Shaping an antibody against ribosomal protein uL18

This site on the large ribosomal subunit protein uL18 mixes two kinds of chemistry. Its strands display tyrosines, which offer both flat rings and polar hydroxyls, while arginines, lysines and a few acids lie around them. A binder has to cover the nonpolar surfaces without stranding charges away from water.

The target sequence is: MAAKRLTGRLRRKRRVRQKVQGTEGRPRLTVYRSLNHIYAQVINDRTGQTLAAASTLSKELQGKLKATGNSGAAQAVGELVAQKALERGIKKVVFDRNGFLYHGRIKKLAEAARQKGLEF

The starting antibody Fv is: VH: EVQLVQSGAEVKKPGASVKVSCKASGYTFTDHNMHWVRQAPGQGLEWIGGIIPADGRTFYRRKFQGRVTMTADTSTSTVYMELSSLRSEDTAVYYCARTGDKSPFSLAYWGQGTLVTVSS VL: DVQVTQSPSSLSASVGDRVTITCRSSQSFDPDFVPDLISWYLHKPGKAPQLLIYEASNRASGVPDRFSGSGSGTDFTLTISSLQPEDFATYYCQQFHNHRITFGQGTKVEIK

Modelled complex:
Amino acid sequence: MAAKRLTGRLRRKRRVRQKVQGTEGRPRLTVYRSLNHIYAQVINDRTGQTLAAASTLSKELQGKLKATGNSGAAQAVGELVAQKALERGIKKVVFDRNGFLYHGRIKKLAEAARQKGLEF
Amino acid sequence: EVQLVQSGAEVKKPGASVKVSCKASGYTFTDHNMHWVRQAPGQGLEWIGGIIPADGRTFYRRKFQGRVTMTADTSTSTVYMELSSLRSEDTAVYYCARTGDKSPFSLAYWGQGTLVTVSS
Amino acid sequence: DVQVTQSPSSLSASVGDRVTITCRSSQSFDPDFVPDLISWYLHKPGKAPQLLIYEASNRASGVPDRFSGSGSGTDFTLTISSLQPEDFATYYCQQFHNHRITFGQGTKVEIK
């Protein structure tokens, strides 16, 4: 049996591990989801510095969300984190969904960030 | 129900290595992150590191970097923590802990603990 | 390095007392950063820690409502409104940042 026929899951797992590291020129947009909230940060992994952040708890969204646990809230967070990143000259990022599946609120946040101008 | 069952107590000499296992059940293993926390006698809780089973990425507290290796085996739903170059101050109860259903930022489910004793 | 500092280190109280424990995080130097990812735990000798509060103010499942969390920015509080005999334990706050966890040094609550 040829070793070159590794399972597709093992190849995907290795590739994901290698690709999510952010740099100063292309920092990492990382997303966390809780029951009632969604959080996004743009991080320089070399220095550990958070370059931009937004969440359903952000002051800029206070009073603008009718609920924090839905797709509309995720869209607002995606727009806000993208706005903050762009204001700091960050246009290209590496997207890290932190093991969450790419659907629902995670997907909505990512689409909104792309629409606002982030490339990933 | 979510259960985390750890391997049994270990006695080691300085300079040796220890590998503690944590078998998870009652949930989809790759949906939640796993962390390792220890408590030495008379001391508080100390985070050692964590692993994302979905992609194998690990994050270690800086003081353990170079001495700790965490792995996940998705076929057995088991996480391992190996700590090398053991010292007497590594004597502690070691816990695995899984992130919560409602929040990935907290540790809602804990194993029973594994006592590791390092003595001459 | 992220640091999380609890106060006090220990306290003595009677059943029925209101108990307050504080937690300060050193992480929030950026005013646009949201550092409200604080959790609280109860820990008794011989048992695994128990999550009490997640995301600063939400009670974990099965946690009695005498436990409450509050705070924002860098300053957070755990309050036990009426201390019960089973509440004598060590309490820890915990911060999360970028997959990394930091525990406070603990607060031991003892019976008078």

All structures and outcomes here are computed predictions, and none comes from a measurement. Antibody residues carry H: for the heavy chain or L: for the light chain and are numbered sequentially along each, while target residues have no prefix. Each round mutates the running best, initially the starting Fv.

Round 1 tries H:D55N in CDR-H2, where the aspartate's backbone hydrogen-bonds to R17. Relative to the running best, the variant is predicted to bind far worse. It has no reliable pose. Asparagine could make the same backbone bond, so the cost may lie in removing a negative charge beside a basic patch.

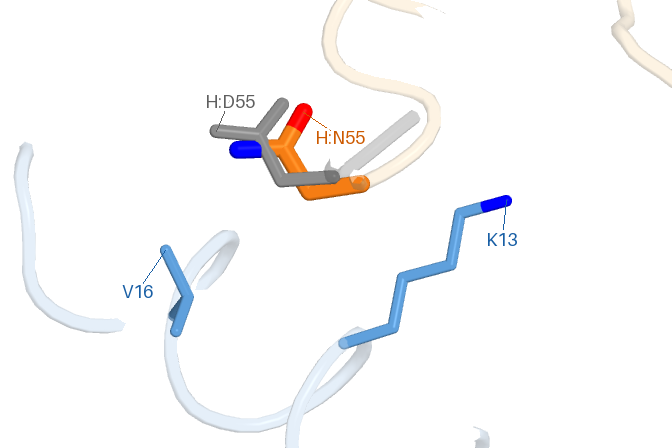
H:D55N is overlaid on the earlier pose near K13 and V16, with the old side chain gray, the new one orange and target residues blue. The close-ups each come from a single predicted structure, whose polar contacts are dashed; the text counts only contacts that most of the models share.

Round 2 combines H:K102I+L:L37F. The CDR-H3 lysine rests against L35, their backbones hydrogen-bonded, and the CDR-L1 leucine lies against Y39. The computed binding call is a loss. The complex is too uncertain to read, and neither mutation can be blamed separately.

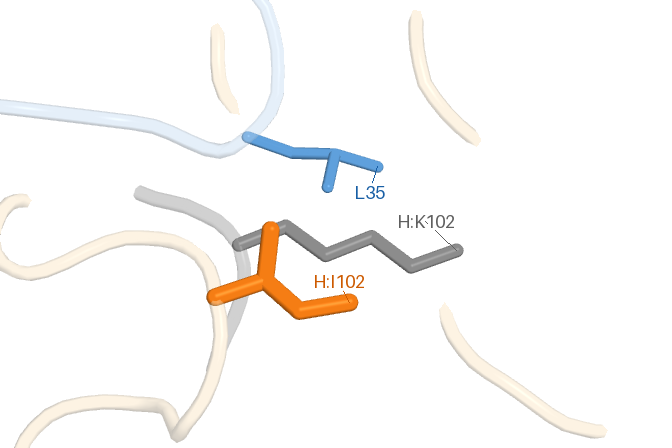
H:K102I is shown beside L35.

Round 3 makes H:F105W in CDR-H3, where phenylalanine sits against the strand tyrosines Y32 and Y39. The variant's predicted affinity comes out far behind the running best. No dependable placement emerges, though the larger indole may simply not fit.

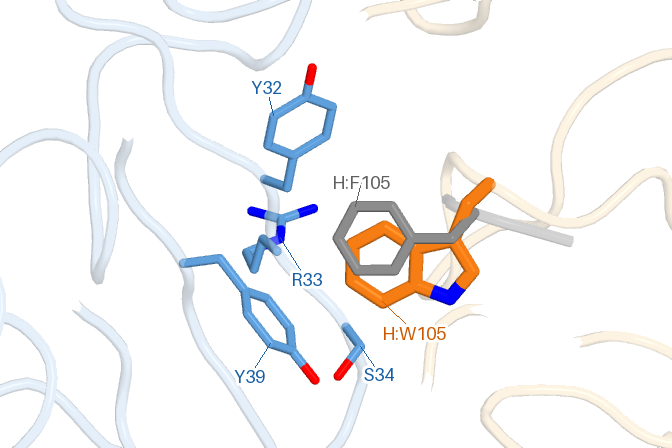
H:F105W is shown with Y32, R33, S34 and Y39.

Round 4 tests H:G56I at a CDR-H2 glycine that only grazes K13 and R17. It is predicted to leave binding about unchanged and is not kept. Isoleucine makes the same glancing contacts, suggesting that its added bulk finds little to cover.

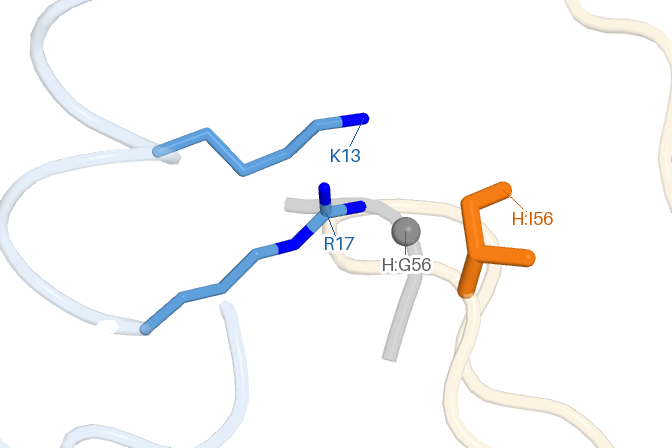
H:G56I is shown near K13 and R17.

Round 5 returns to the phenylalanine on Y32 and Y39 with H:F105H. Relative to the running best, this is expected to bind much more weakly. Its pose is unresolved, but a smaller, more polar ring plausibly makes a poorer partner for the tyrosines.

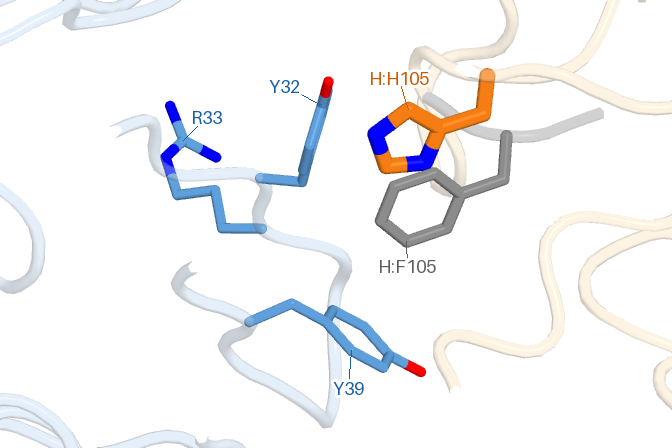
H:F105H is shown with Y32, R33 and Y39.

Round 6 introduces L:E55L in CDR-L2, where glutamate hydrogen-bonds to S34 and Y39. The modelled binding call is a large loss. The new contacts cannot be trusted, but leucine's side chain cannot accept hydrogen bonds and may leave the target's hydroxyls without a partner.

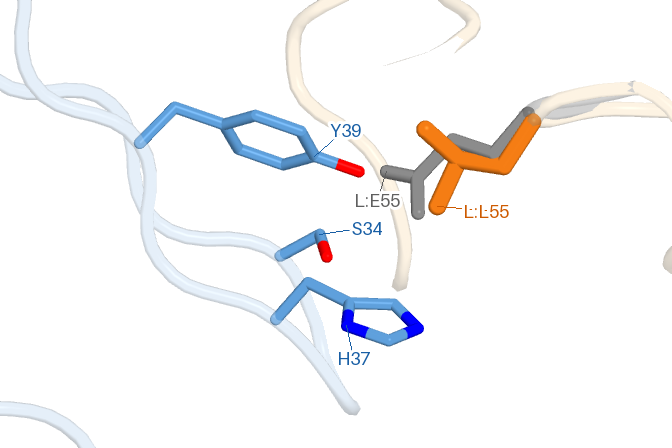
L:E55L is overlaid on the earlier pose beside S34, H37 and Y39.

Round 7 makes L:H97S in CDR-L3, where histidine lightly brushes Q41, G48 and T50. The computed affinity falls behind that of the running best. The variant has no clear pose, and such faint original contacts do not explain the loss.

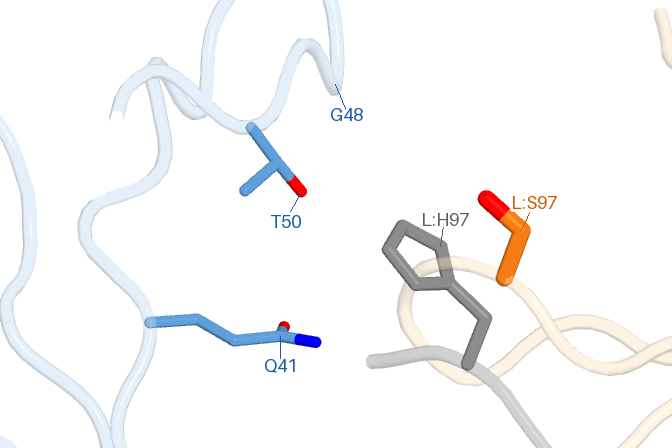
L:H97S is shown with Q41, G48 and T50.

Round 8 tries L:D36G at a CDR-L1 aspartate with no consistent target contact. The mutation is predicted to make a better binder, and it joins the running best. Glycine makes no steady contact either, but nearby L:F33 now lies against A53. The benefit is probably indirect, with added flexibility or the removed charge letting the loop settle differently.

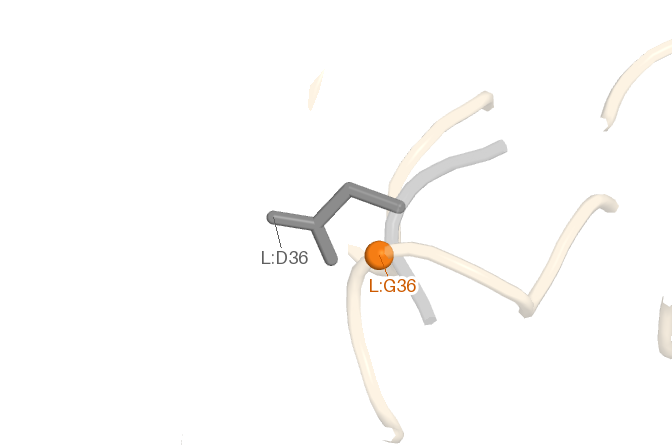
L:D36G is shown with no target residue close enough to draw.

Round 9 pairs H:F105L+L:F96L. Both phenylalanines touch Y32, the light-chain one from CDR-L3, and H:F105 also meets Y39. Relative to the running best, the pair is predicted to bind far worse. No firm pose results. Stripping aromatic surface from around Y32 is a likely cause, though this round cannot apportion the effect.

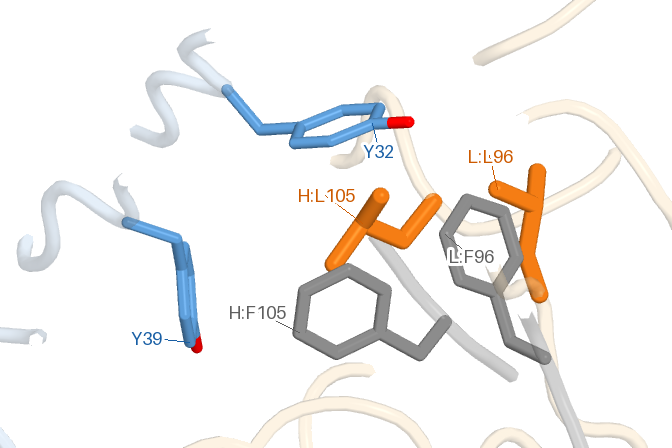
H:F105L+L:F96L is shown with Y32 and Y39.

Round 10 reverses a CDR-L1 charge with L:D32R. In the running best, this aspartate leans on K59 and lies near the similarly charged E60. The predicted binding call is a heavy loss. Arginine still touches K59, so any relief near E60 may be outweighed by setting a positive charge against a lysine.

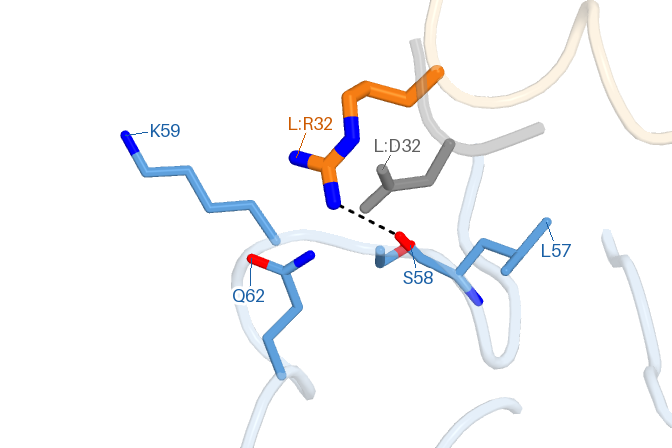
L:D32R is shown near L57, S58, K59 and Q62, with the earlier binder overlaid on the new pose.

Round 11 tests H:P104D in CDR-H3, where proline currently rests on Y32. The modelled affinity comes out behind the running best. Aspartate forms hydrogen bonds with the backbone of R33, and H:A54 gains contact with G99. These additions apparently fail to repay the loss of proline's rigidity and nonpolar packing.

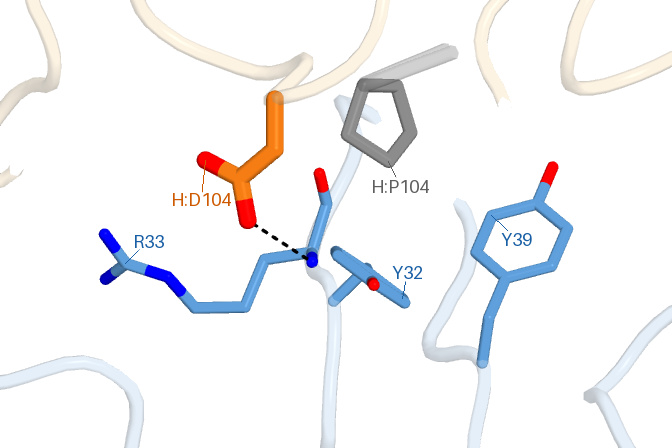
H:P104D is shown with Y32, R33 and Y39.

Round 12 makes H:F105Y, adding a hydroxyl to the ring that meets Y32 and Y39. This is predicted to leave the antibody a far poorer binder. Its placement is uncertain, but the site may lack either room or a partner for the hydroxyl.

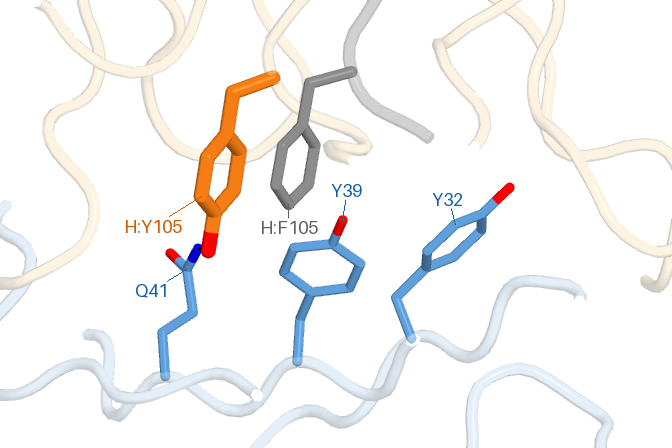
H:F105Y is shown with Y32, Y39 and Q41.

Round 13 applies H:F105L alone, removing that same ring from Y32 and Y39. Relative to the running best, it is expected to bind far worse. Leucine keeps contact with Y32 but loses Y39. Taken together, the substitutions here suggest a need for a flat, nonpolar ring of just phenylalanine's size.

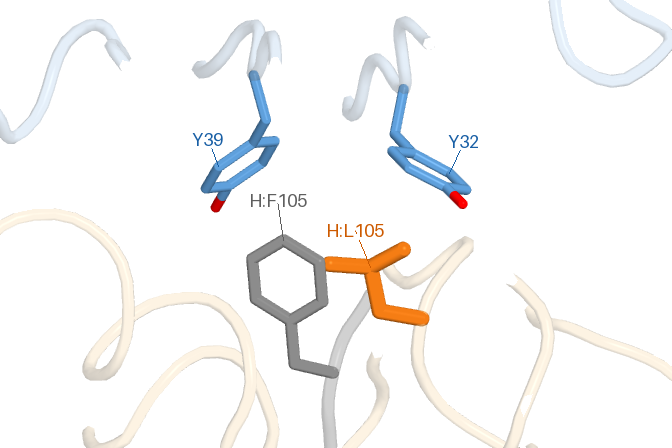
H:F105L is shown with Y32 and Y39.

Round 14 tries L:F33M in CDR-L1, where phenylalanine now covers Q41, A53 and A54. The computed binding call is a gain, and the mutation is carried forward. Methionine keeps Q41 and reaches Y39 and S55 in place of the alanines, while L:E55 loses its hydrogen bond to Y39. A flexible side chain may follow this strand surface better than a rigid ring.

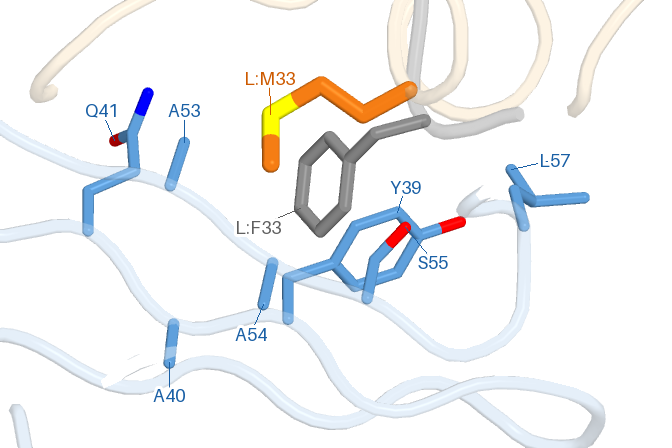
L:F33M is shown near Y39, Q41, A53, A54 and S55, with the earlier binder overlaid on the new pose.

Round 15 combines H:A54E+L:H99N. The CDR-H2 alanine scarcely reaches G99, while the CDR-L3 histidine touches Y32 and N98 and hydrogen-bonds to the latter. The predicted affinity comes out ahead, and both mutations enter the running best. Glutamate forms a salt bridge with R97 and rests against G99. Asparagine retains the N98 bond and Y32 packing, adding hydrogen bonds to Y32 through its backbone and side chain. Elsewhere, L:F29 gains contact with A53. Both mutations plausibly improve polar pairing, but neither is tested alone.

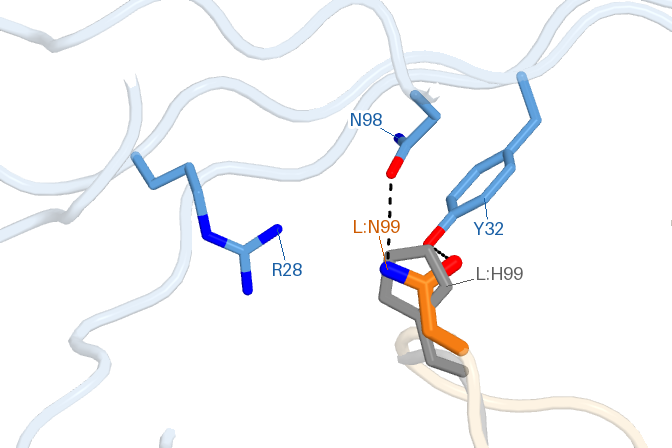
L:H99N is shown with R28, Y32 and N98.

The best design overall carries H:A54E+L:F33M+L:D36G+L:H99N. It is predicted to bind far better than the start, with a confidently modelled interface.

Its sequence is: VH: EVQLVQSGAEVKKPGASVKVSCKASGYTFTDHNMHWVRQAPGQGLEWIGGIIPEDGRTFYRRKFQGRVTMTADTSTSTVYMELSSLRSEDTAVYYCARTGDKSPFSLAYWGQGTLVTVSS VL: DVQVTQSPSSLSASVGDRVTITCRSSQSFDPDMVPGLISWYLHKPGKAPQLLIYEASNRASGVPDRFSGSGSGTDFTLTISSLQPEDFATYYCQQFHNNRITFGQGTKVEIK

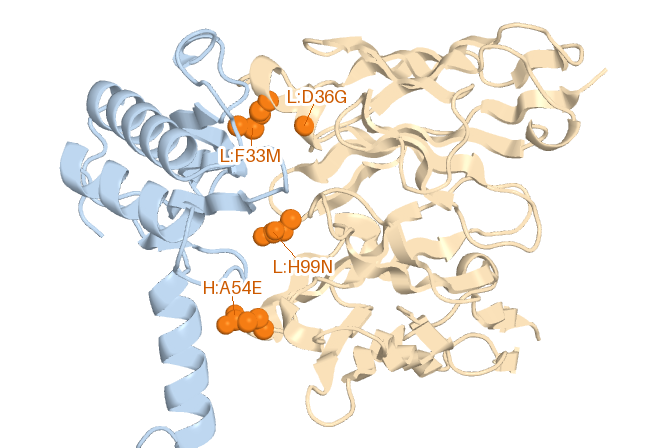
The final complex shows the target in pale blue and the binder in pale orange, with side chains that differ from the start as orange spheres.

For this target, the predictions favor close nonpolar packing around Y32 and Y39, with phenylalanine at H:105, proline beside it at H:104 and flexible methionine at L:33. L:F96 also covers Y32, though its separate contribution is untested. Glycine is preferred to aspartate at L:36, probably for the shape it allows the loop.

Around that center, they favor acids at H:55, L:32 and L:55, along with the pairing of glutamate at H:54, facing R97, and asparagine at L:99, bonding to Y32 and N98. The best model also retains L:H97, the backbone bond from H:K102 to L35, and the untested salt bridge from H:R57 to D96. The predictions argue against altering the size or polarity of H:F105, neutralizing H:D55 or L:E55, placing a positive charge against K59, or trading the proline for aspartate's hydrogen bonds.